User: How does this antibody Fv sit on its target, Holin?

Target: MARHEWSRLYKTAAWRRLREYQLSLQPLCEFCLRTEDVTAADIVDHIKAHKGDLELFHDPSNLQSLCKHHHDSAKR

Starting design: VH: QVQLVQSGAEVKKPGASVKVSCKASGYDITDFTIHWVRQAPGQGLEWIGKIDPEDGSTHFNQKFEDRATLTVDRSTSTVYMELSSLRSEDTAVYYCAKAQLGGLSYWGQGTTVTVSS VL: DIQMTQSPSSLSASVGDRVTITCRTSGNVLSLLAWYQQKPGKAPKLLIYNANSLADAVPSRFSGSGSGTDYTLTISSLQPEDFATYYCQHFYTLTKTFGGGTKVEIK

Predicted structure:
């Protein structure tokens, strides 16, 4: 799967359900919690880069809950 | 024992800057986010911003975003807050505080900053 | 931004009274709310975190309750050392806004 095609995976009903599931389990930003700071999460990201691997993309154990700040910092 | 010790009182003129230090002891400063809060005379608490001492990342109350800077010196276990372009309404006590489990569990003693002409 | 409204802004009470202070938020903060006590000339002291969890060494007469947009701090039997100003603070967003405070005075 080409790199630009990966953006389509995030627009699927399957992804929406995975995101909702992850946020129900971990509603807090996991990176804020590392320094005992608390912020609600609003982004679900992959722990291990999926690189178009559909099994890794859909693996619930490969998800983490982040606030926008930590999500944007990690993309640097 | 956890302790946050702040630098002493400051008197500044409008337009100047102030830099307040907050030295942490009794824990590894990189393990906990530091928040800054101020209180003008007779007023309530106002949240300024926070710094993650591990990587130096910051977030500010929008009101202060253009004038406030937070930094950390890990070698001295000290965080700094700098507020520029001071006005009389910046007269306040400034506190640093350590985050813990959804609250600010330990506070510095406060640093009085007076801005007057 | 989440707006925080504390009520009342002040109250007078006697030792032994049950005191209730409320904090209302403009949006759901998921019980990510702390309560602080502050005495004149002193830094605030954390009382309650996560809406209802008692901080270390805080007397059990203090309790927190509520969810969503409505939160309450209760002092079950007011003591002389409890005359102070109380603040709520949310942790829901990156900006950790405080309420306006409630001053508890001796009647």
């Amino acid at each position: 799967m080409a790199r630009h095609e990966w953006s389509r995976l995030y627009k699927t009903a399957a992804w929406r359900r995975l995101r909702e599931y992850q946020l129900s389990l971990q509603p807090l930003c996991e990176f804020c919690l590392r320094t005992e700071d608390v912020t609600a999460a609003d982004i679900v990201d992959h722990i291990k880069a999926h690189k178009g691997d559909l099994e890794l993309f859909h693996d619930p154990s490969n998800l983490q809950s982040l606030c926008k700040h930590h999500h944007d910092s990690a993309k640097r | 024992q956890v302790q946050l010790v702040q630098s002493g009182a400051e008197v500044k003129k409008p337009g100047a800057s102030v830099k307040v230090s907050c030295k942490a002891s009794g824990y590894d400063i990189t393990d906990f986010t530091i928040h800054w809060v101020r209180q003008a005379p007779g007023q309530g608490l106002e949240w300024i911003g926070k710094i993650d001492p591990e990587d130096g990342s910051t977030h500010f109350n929008q009101k202060f975003e253009d004038r406030a800077t937070l930094t950390v010196d890990r070698s001295t276990s000290t965080v700094y807050m700098e507020l520029s372009s001071l006005r009389s309404e910046d007269t306040a006590v400034y506190y640093c505080a350590k985050a813990q489990l959804g609250g600010l569990s330990y506070w510095g003693q406060g640093t009085t900053v007076t801005v007057s002409s | 931004d989440i707006q925080m409204t504390q009520s009342p802004s002040s109250l007078s009470a006697s030792v032994g009274d049950r005191v209730t202070i409320t904090c209302r938020t403009s949006g759901n903060v998921l019980s990510l709310l702390a309560w602080y006590q502050q005495k004149p000339g002193k830094a605030p002291k954390l009382l309650i975190y996560n809406a209802n969890s008692l901080a270390d060494a805080v007397p059990s007469r203090f309790s927190g309750s509520g969810s969503g947009t409505d939160y309450t701090l209760t002092i079950s039997s007011l003591q002389p050392e409890d005359f102070a100003t109380y603040y709520c603070q949310h942790f829901y967003t990156l900006t950790k806004t405080f309420g306006g405070g409630t001053k508890v005075e001796i009647k």

Model: It gathers around the target's T35, at a helix end, and the following loop from E36 to A40. All structures and binding effects here are inferred by computation, not observed. Numbering runs sequentially along each chain, and HC and LC mark the antibody's heavy and light chain residues.

HC T33 hydrogen-bonds to target T35, while HC F32 and HC L101 lie against E36. Target D37 receives a salt bridge from HC K50 and a hydrogen bond from HC H35. LC L32 and LC F91 cover V38, LC Y92 pairs backbones with A40, LC K96 hydrogen-bonds to V38 and T39, and LC L94 reaches T39, C67 and H69.

User: What happens with F to Y at HC position 32 and L to D at HC position 101?

Model: The pair is computed to be unfavorable. Both original residues rest against target E36, and HC L101 also bonds to it through the backbone. The variant has no reliable placement, so the effects of the added hydroxyl and the added charge cannot be separated.

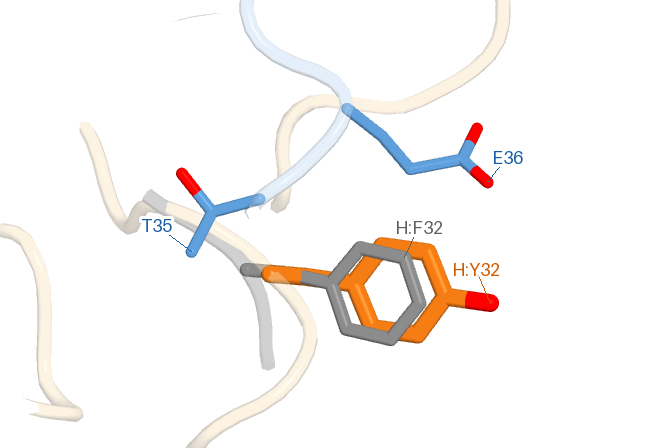
F to Y at HC position 32 near target T35 and E36, with the old side chain gray, the new one orange and target residues blue. Here and below, any dashes link polar atoms that lie close in one sampled model; the description keeps to bonds found in a majority of the models.

User: And F to K at HC position 32 with T to S at HC position 33?

Model: Together they are computed to be about neutral, so the starting design remains the running best. HC K32 still lies against target E36 and adds a salt bridge. HC S33 retains the hydroxyl, the bonds to T35 and the contact with D37. The new charge pair may only offset the lost ring and methyl group.

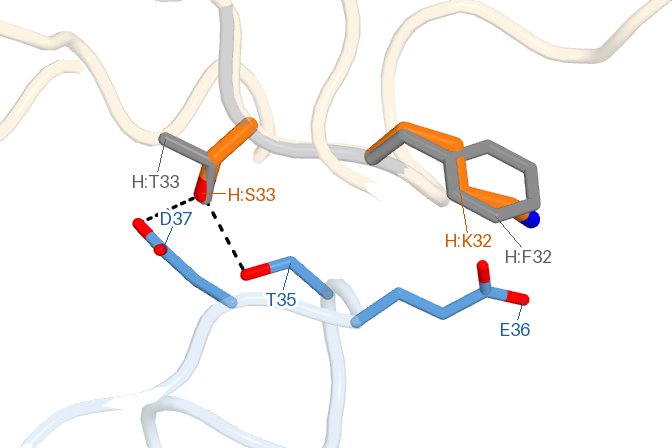
F to K at HC position 32 and T to S at HC position 33, with target T35, E36 and D37.

User: What about L to H at LC position 94?

Model: This mutation is computed to be favorable and enters the running best. The leucine touches target T39, C67 and H69, whereas the histidine keeps only T39. Elsewhere, HC T33 and HC D52 gain hydrogen bonds to T35, while HC T33, HC H35 and HC A99 lose contacts with D37. The benefit may come from the antibody settling differently around T35.

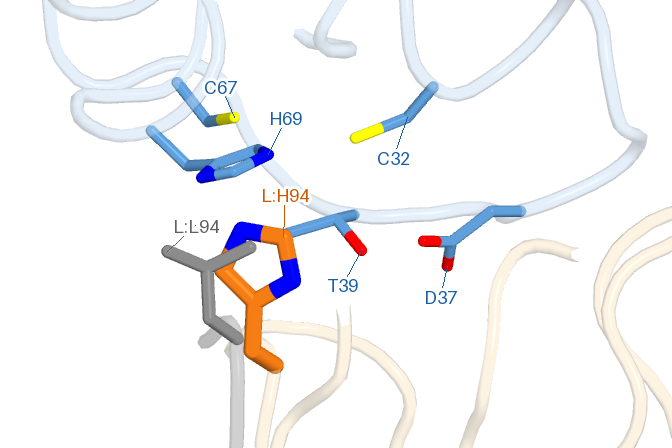
L to H at LC position 94, with target C32, D37, T39, C67 and H69.

User: How does L to K at LC position 30 fare?

Model: It is computed to be unfavorable against the running best. The leucine only grazes target A40, and the lysine finds no lasting partner. The bonds to T35 just gained by HC T33 and HC D52 also disappear, suggesting that this peripheral position influences how the whole antibody sits.

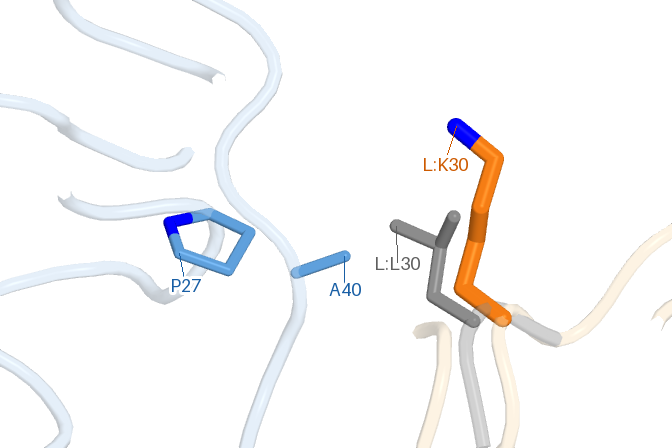
L to K at LC position 30, with target P27 and A40.

User: What does A to I at HC position 99 do?

Model: Its effect is computed to be strongly unfavorable. The alanine just brushes target E36, and with isoleucine the complex cannot be placed with confidence. A bulky, branched side chain may lack room at the base of CDR-H3.

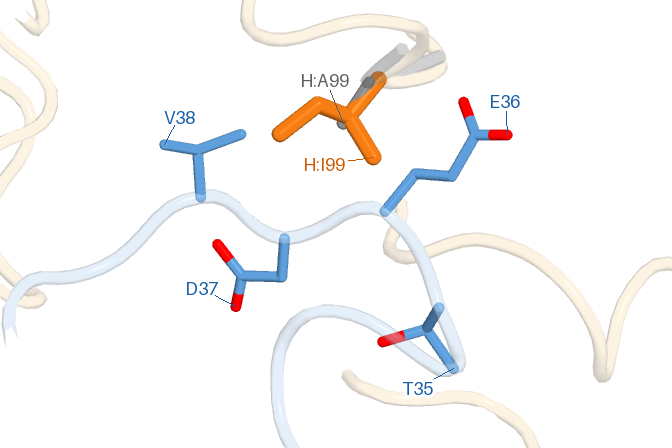
A to I at HC position 99, with target T35 through V38.

User: And F to V at LC position 91?

Model: That is also computed to be highly unfavorable. The phenylalanine gives target V38 a broad nonpolar surface. The variant's position is uncertain, but valine is probably too short to supply the same cover.

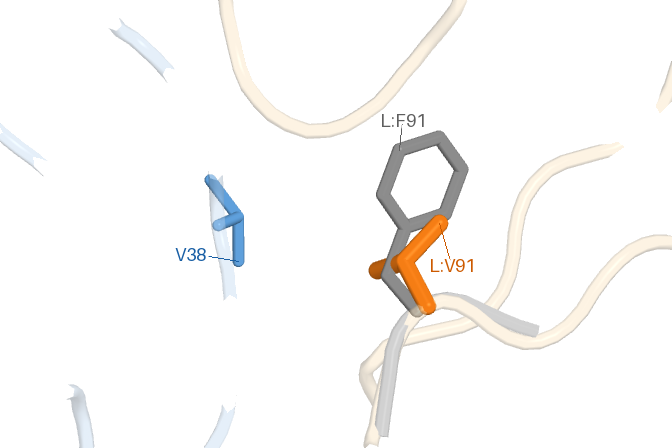
F to V at LC position 91, with target V38.

User: What about A to I at HC position 99 with F to L at LC position 91?

Model: The combination is computed to be very unfavorable. No dependable arrangement replaces the light touch on target E36 and the ring against V38. The isoleucine is already costly alone, so this says little about the leucine.

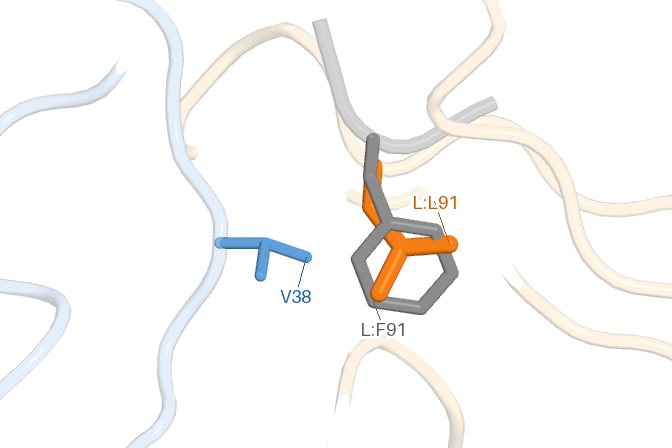
F to L at LC position 91, with target V38.

User: Suppose A to I at HC position 99 comes with T to D at LC position 93?

Model: Again the variant is computed to be strongly unfavorable. The original residues only skim target E36 and T39, respectively, and the new contacts are unresolved. The aspartate does not rescue the isoleucine, but its own effect is unknown.

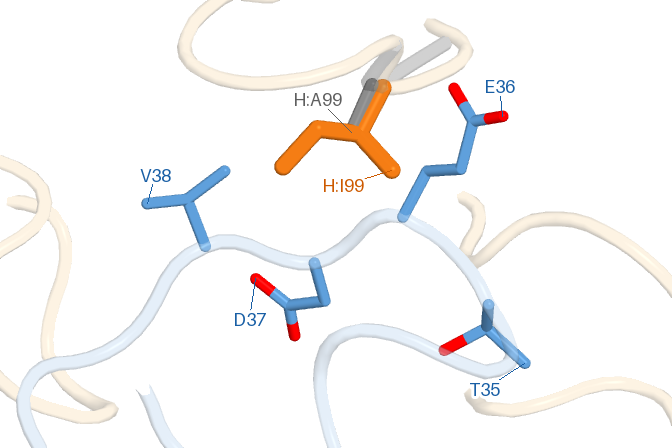
A to I at HC position 99, with target T35 through V38.

User: And F to L at LC position 91 alone?

Model: By itself it is computed to be highly unfavorable, leaving no trustworthy placement. Since neither leucine nor valine substitutes for the ring against target V38, hydrophobicity alone seems insufficient. Phenylalanine's size or flat shape probably matters.

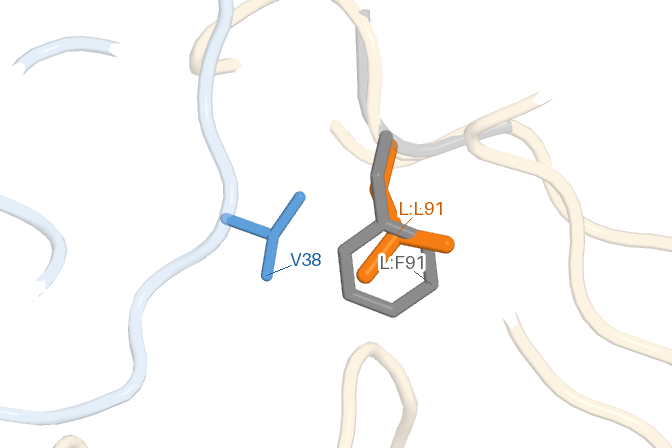
F to L at LC position 91, beside target V38.

User: What does L to D at HC position 101 do alone?

Model: Here it is computed to be favorable, and it joins LC H94 in the running best. Both residues make a backbone hydrogen bond with target E36. The aspartate also brings a negative charge close to that glutamate, which would normally repel, so the contacts do not explain the gain. Its earlier setback involves both a tyrosine at HC position 32 and a different parent design, and either could account for the contrast.

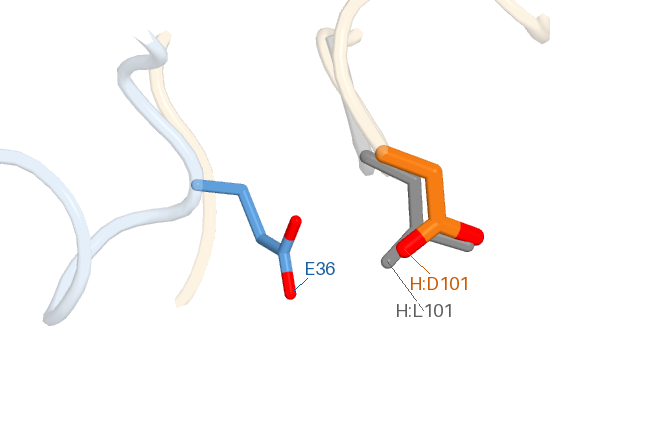
L to D at HC position 101, with target E36.

User: How about G to I at HC position 102 and L to A at LC position 32?

Model: These are computed to be very unfavorable together. The glycine sits just within reach of target V38, and the leucine covers L28, V38 and A40. No clear binding arrangement emerges. Added bulk in CDR-H3 or lost nonpolar cover could each be responsible.

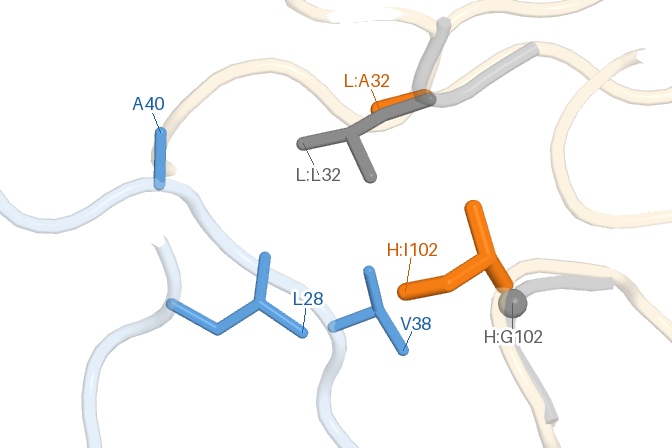
G to I at HC position 102 and L to A at LC position 32, overlaid on the earlier pose with target L28, V38 and A40.

User: And K to H at HC position 50 with Q to Y at HC position 100?

Model: The result is computed to be strongly unfavorable, with the antibody's position unsettled. Histidine is shorter than lysine and mostly uncharged, so it would struggle to keep the salt bridge to target D37. However, tyrosine also adds bulk where the glutamine grazes E36, so the cause remains open.

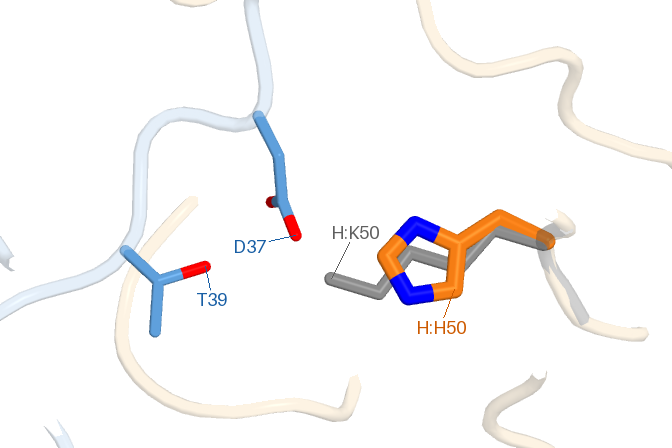
K to H at HC position 50, overlaid on the earlier pose with target D37 and T39.

User: What about F to H at HC position 32 and H to V at LC position 94?

Model: This variant is computed to be highly unfavorable. The original rings rest on target E36 and T39, respectively. One becomes more polar and the other gives way to a short branched group, but without a reliable complex neither can be singled out.

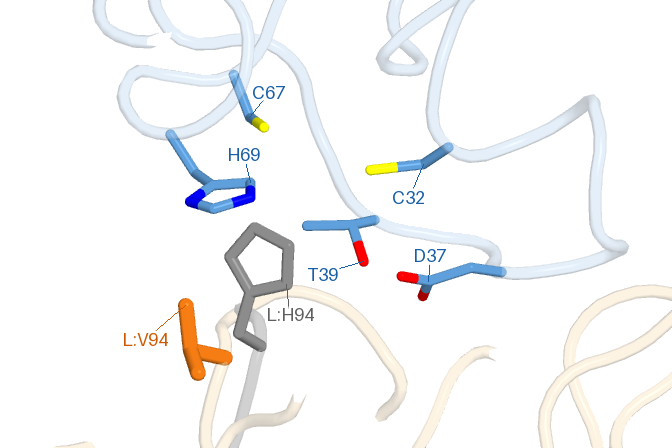
H to V at LC position 94, overlaid on the earlier pose with target C32, D37, T39, C67 and H69.

User: What comes of D to T at HC position 28 and I to M at HC position 34?

Model: The two are computed to be favorable and are both carried forward. Neither position steadily touches the target before or after, though HC K50 now packs against target D37 as well as pairing with its charge. An indirect adjustment of CDR-H1 is plausible, but the contacts do not establish it.

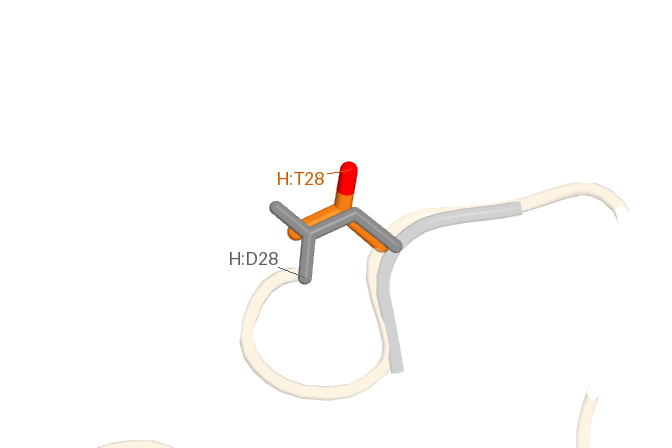
D to T at HC position 28, with no target residue near enough to show.

User: On that background, what about A to I at HC position 99 with F to L at LC position 91?

Model: They are still computed to be very unfavorable. The alanine beside target E36 and the ring on V38 again give way to an uncertain complex, so the intervening mutations apparently do not relax the requirements here.

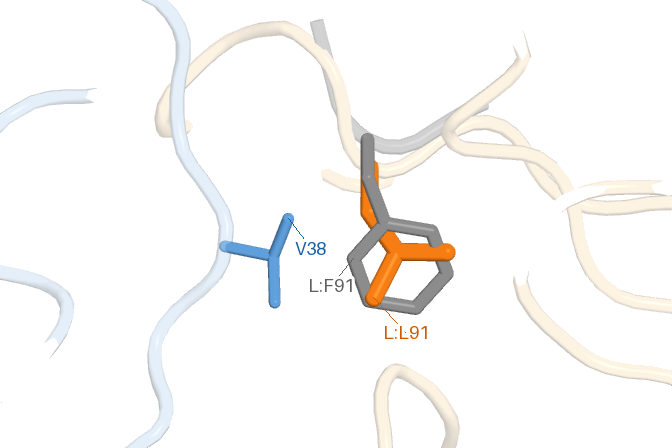
F to L at LC position 91, next to target V38.

User: And E to K at HC position 54 with S to D at HC position 57?

Model: This pair is computed to be favorable and becomes part of the running best. The old residues only brush target T35 and H69. Now HC K54 lays its long side chain against T35, and HC D57 hydrogen-bonds to H69, a natural partner for a carboxylate. LC L32 also regains contact with A40. Either mutation, or both, may supply the benefit.

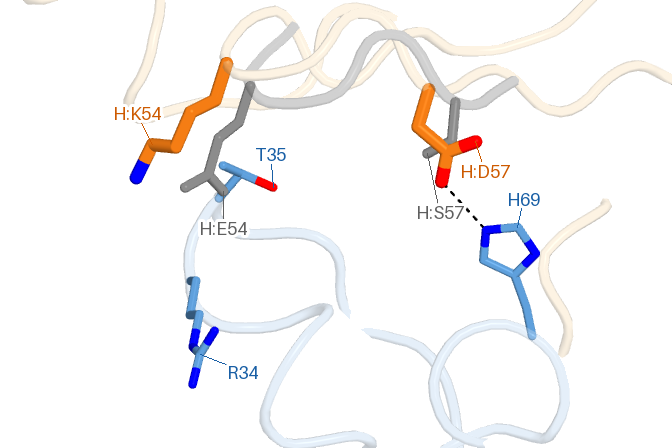
E to K at HC position 54 and S to D at HC position 57, with target R34, T35 and H69.

User: What about D to H at HC position 31 and K to T at LC position 96?

Model: The change is computed to be strongly unfavorable, and the complex is poorly defined. The aspartate only skims target R34, T35 and E36. The lysine, by now, forms a salt bridge with D37 and hydrogen bonds to T39 and the V38 backbone. Short, neutral threonine is unlikely to replace that network, making it the likelier cause, though it is not tested alone.

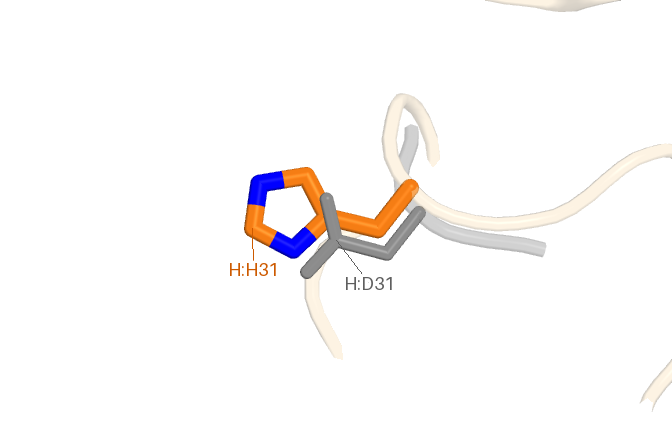
D to H at HC position 31, with no target residue near enough to show.

User: Which design comes out best overall?

Model: It is the one carrying HC T28, M34, K54, D57 and D101 with LC H94. It is computed to be far more favorable than the start, with moderate confidence in the interface.

Final design: VH: QVQLVQSGAEVKKPGASVKVSCKASGYTITDFTMHWVRQAPGQGLEWIGKIDPKDGDTHFNQKFEDRATLTVDRSTSTVYMELSSLRSEDTAVYYCAKAQDGGLSYWGQGTTVTVSS VL: DIQMTQSPSSLSASVGDRVTITCRTSGNVLSLLAWYQQKPGKAPKLLIYNANSLADAVPSRFSGSGSGTDYTLTISSLQPEDFATYYCQHFYTHTKTFGGGTKVEIK

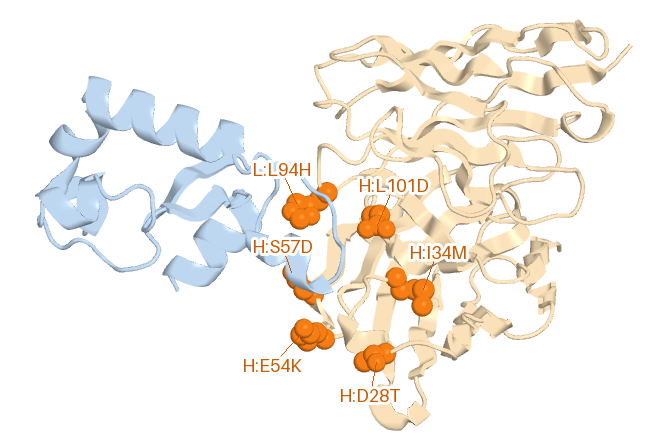
The whole final complex, with the target pale blue, the antibody pale orange and side chains that differ from the start as orange spheres.

User: What does this target want from a binder?

Model: The predictions favor a close fit along target T35 to A40. Around T35 they favor hydrogen-bonding side chains at HC positions 33 and 52. Target D37 is met by two long positive side chains, HC K50 and LC K96. The nonpolar patch around V38 takes the ring of LC F91 and the leucine at LC position 32, while LC Y92 bonds to the A40 backbone.

Toward the edges, the predictions favor histidine at LC position 94 by target T39, aspartate at HC position 101 by E36, and HC K54 and HC D57 together by T35 and H69.

The clearest things to avoid are isoleucine in place of the small HC A99 and smaller aliphatic residues at LC position 91, followed by lysine at LC position 30. Replacing either lysine at target D37, or shortening LC L32, also looks risky, although that evidence comes only from paired mutations.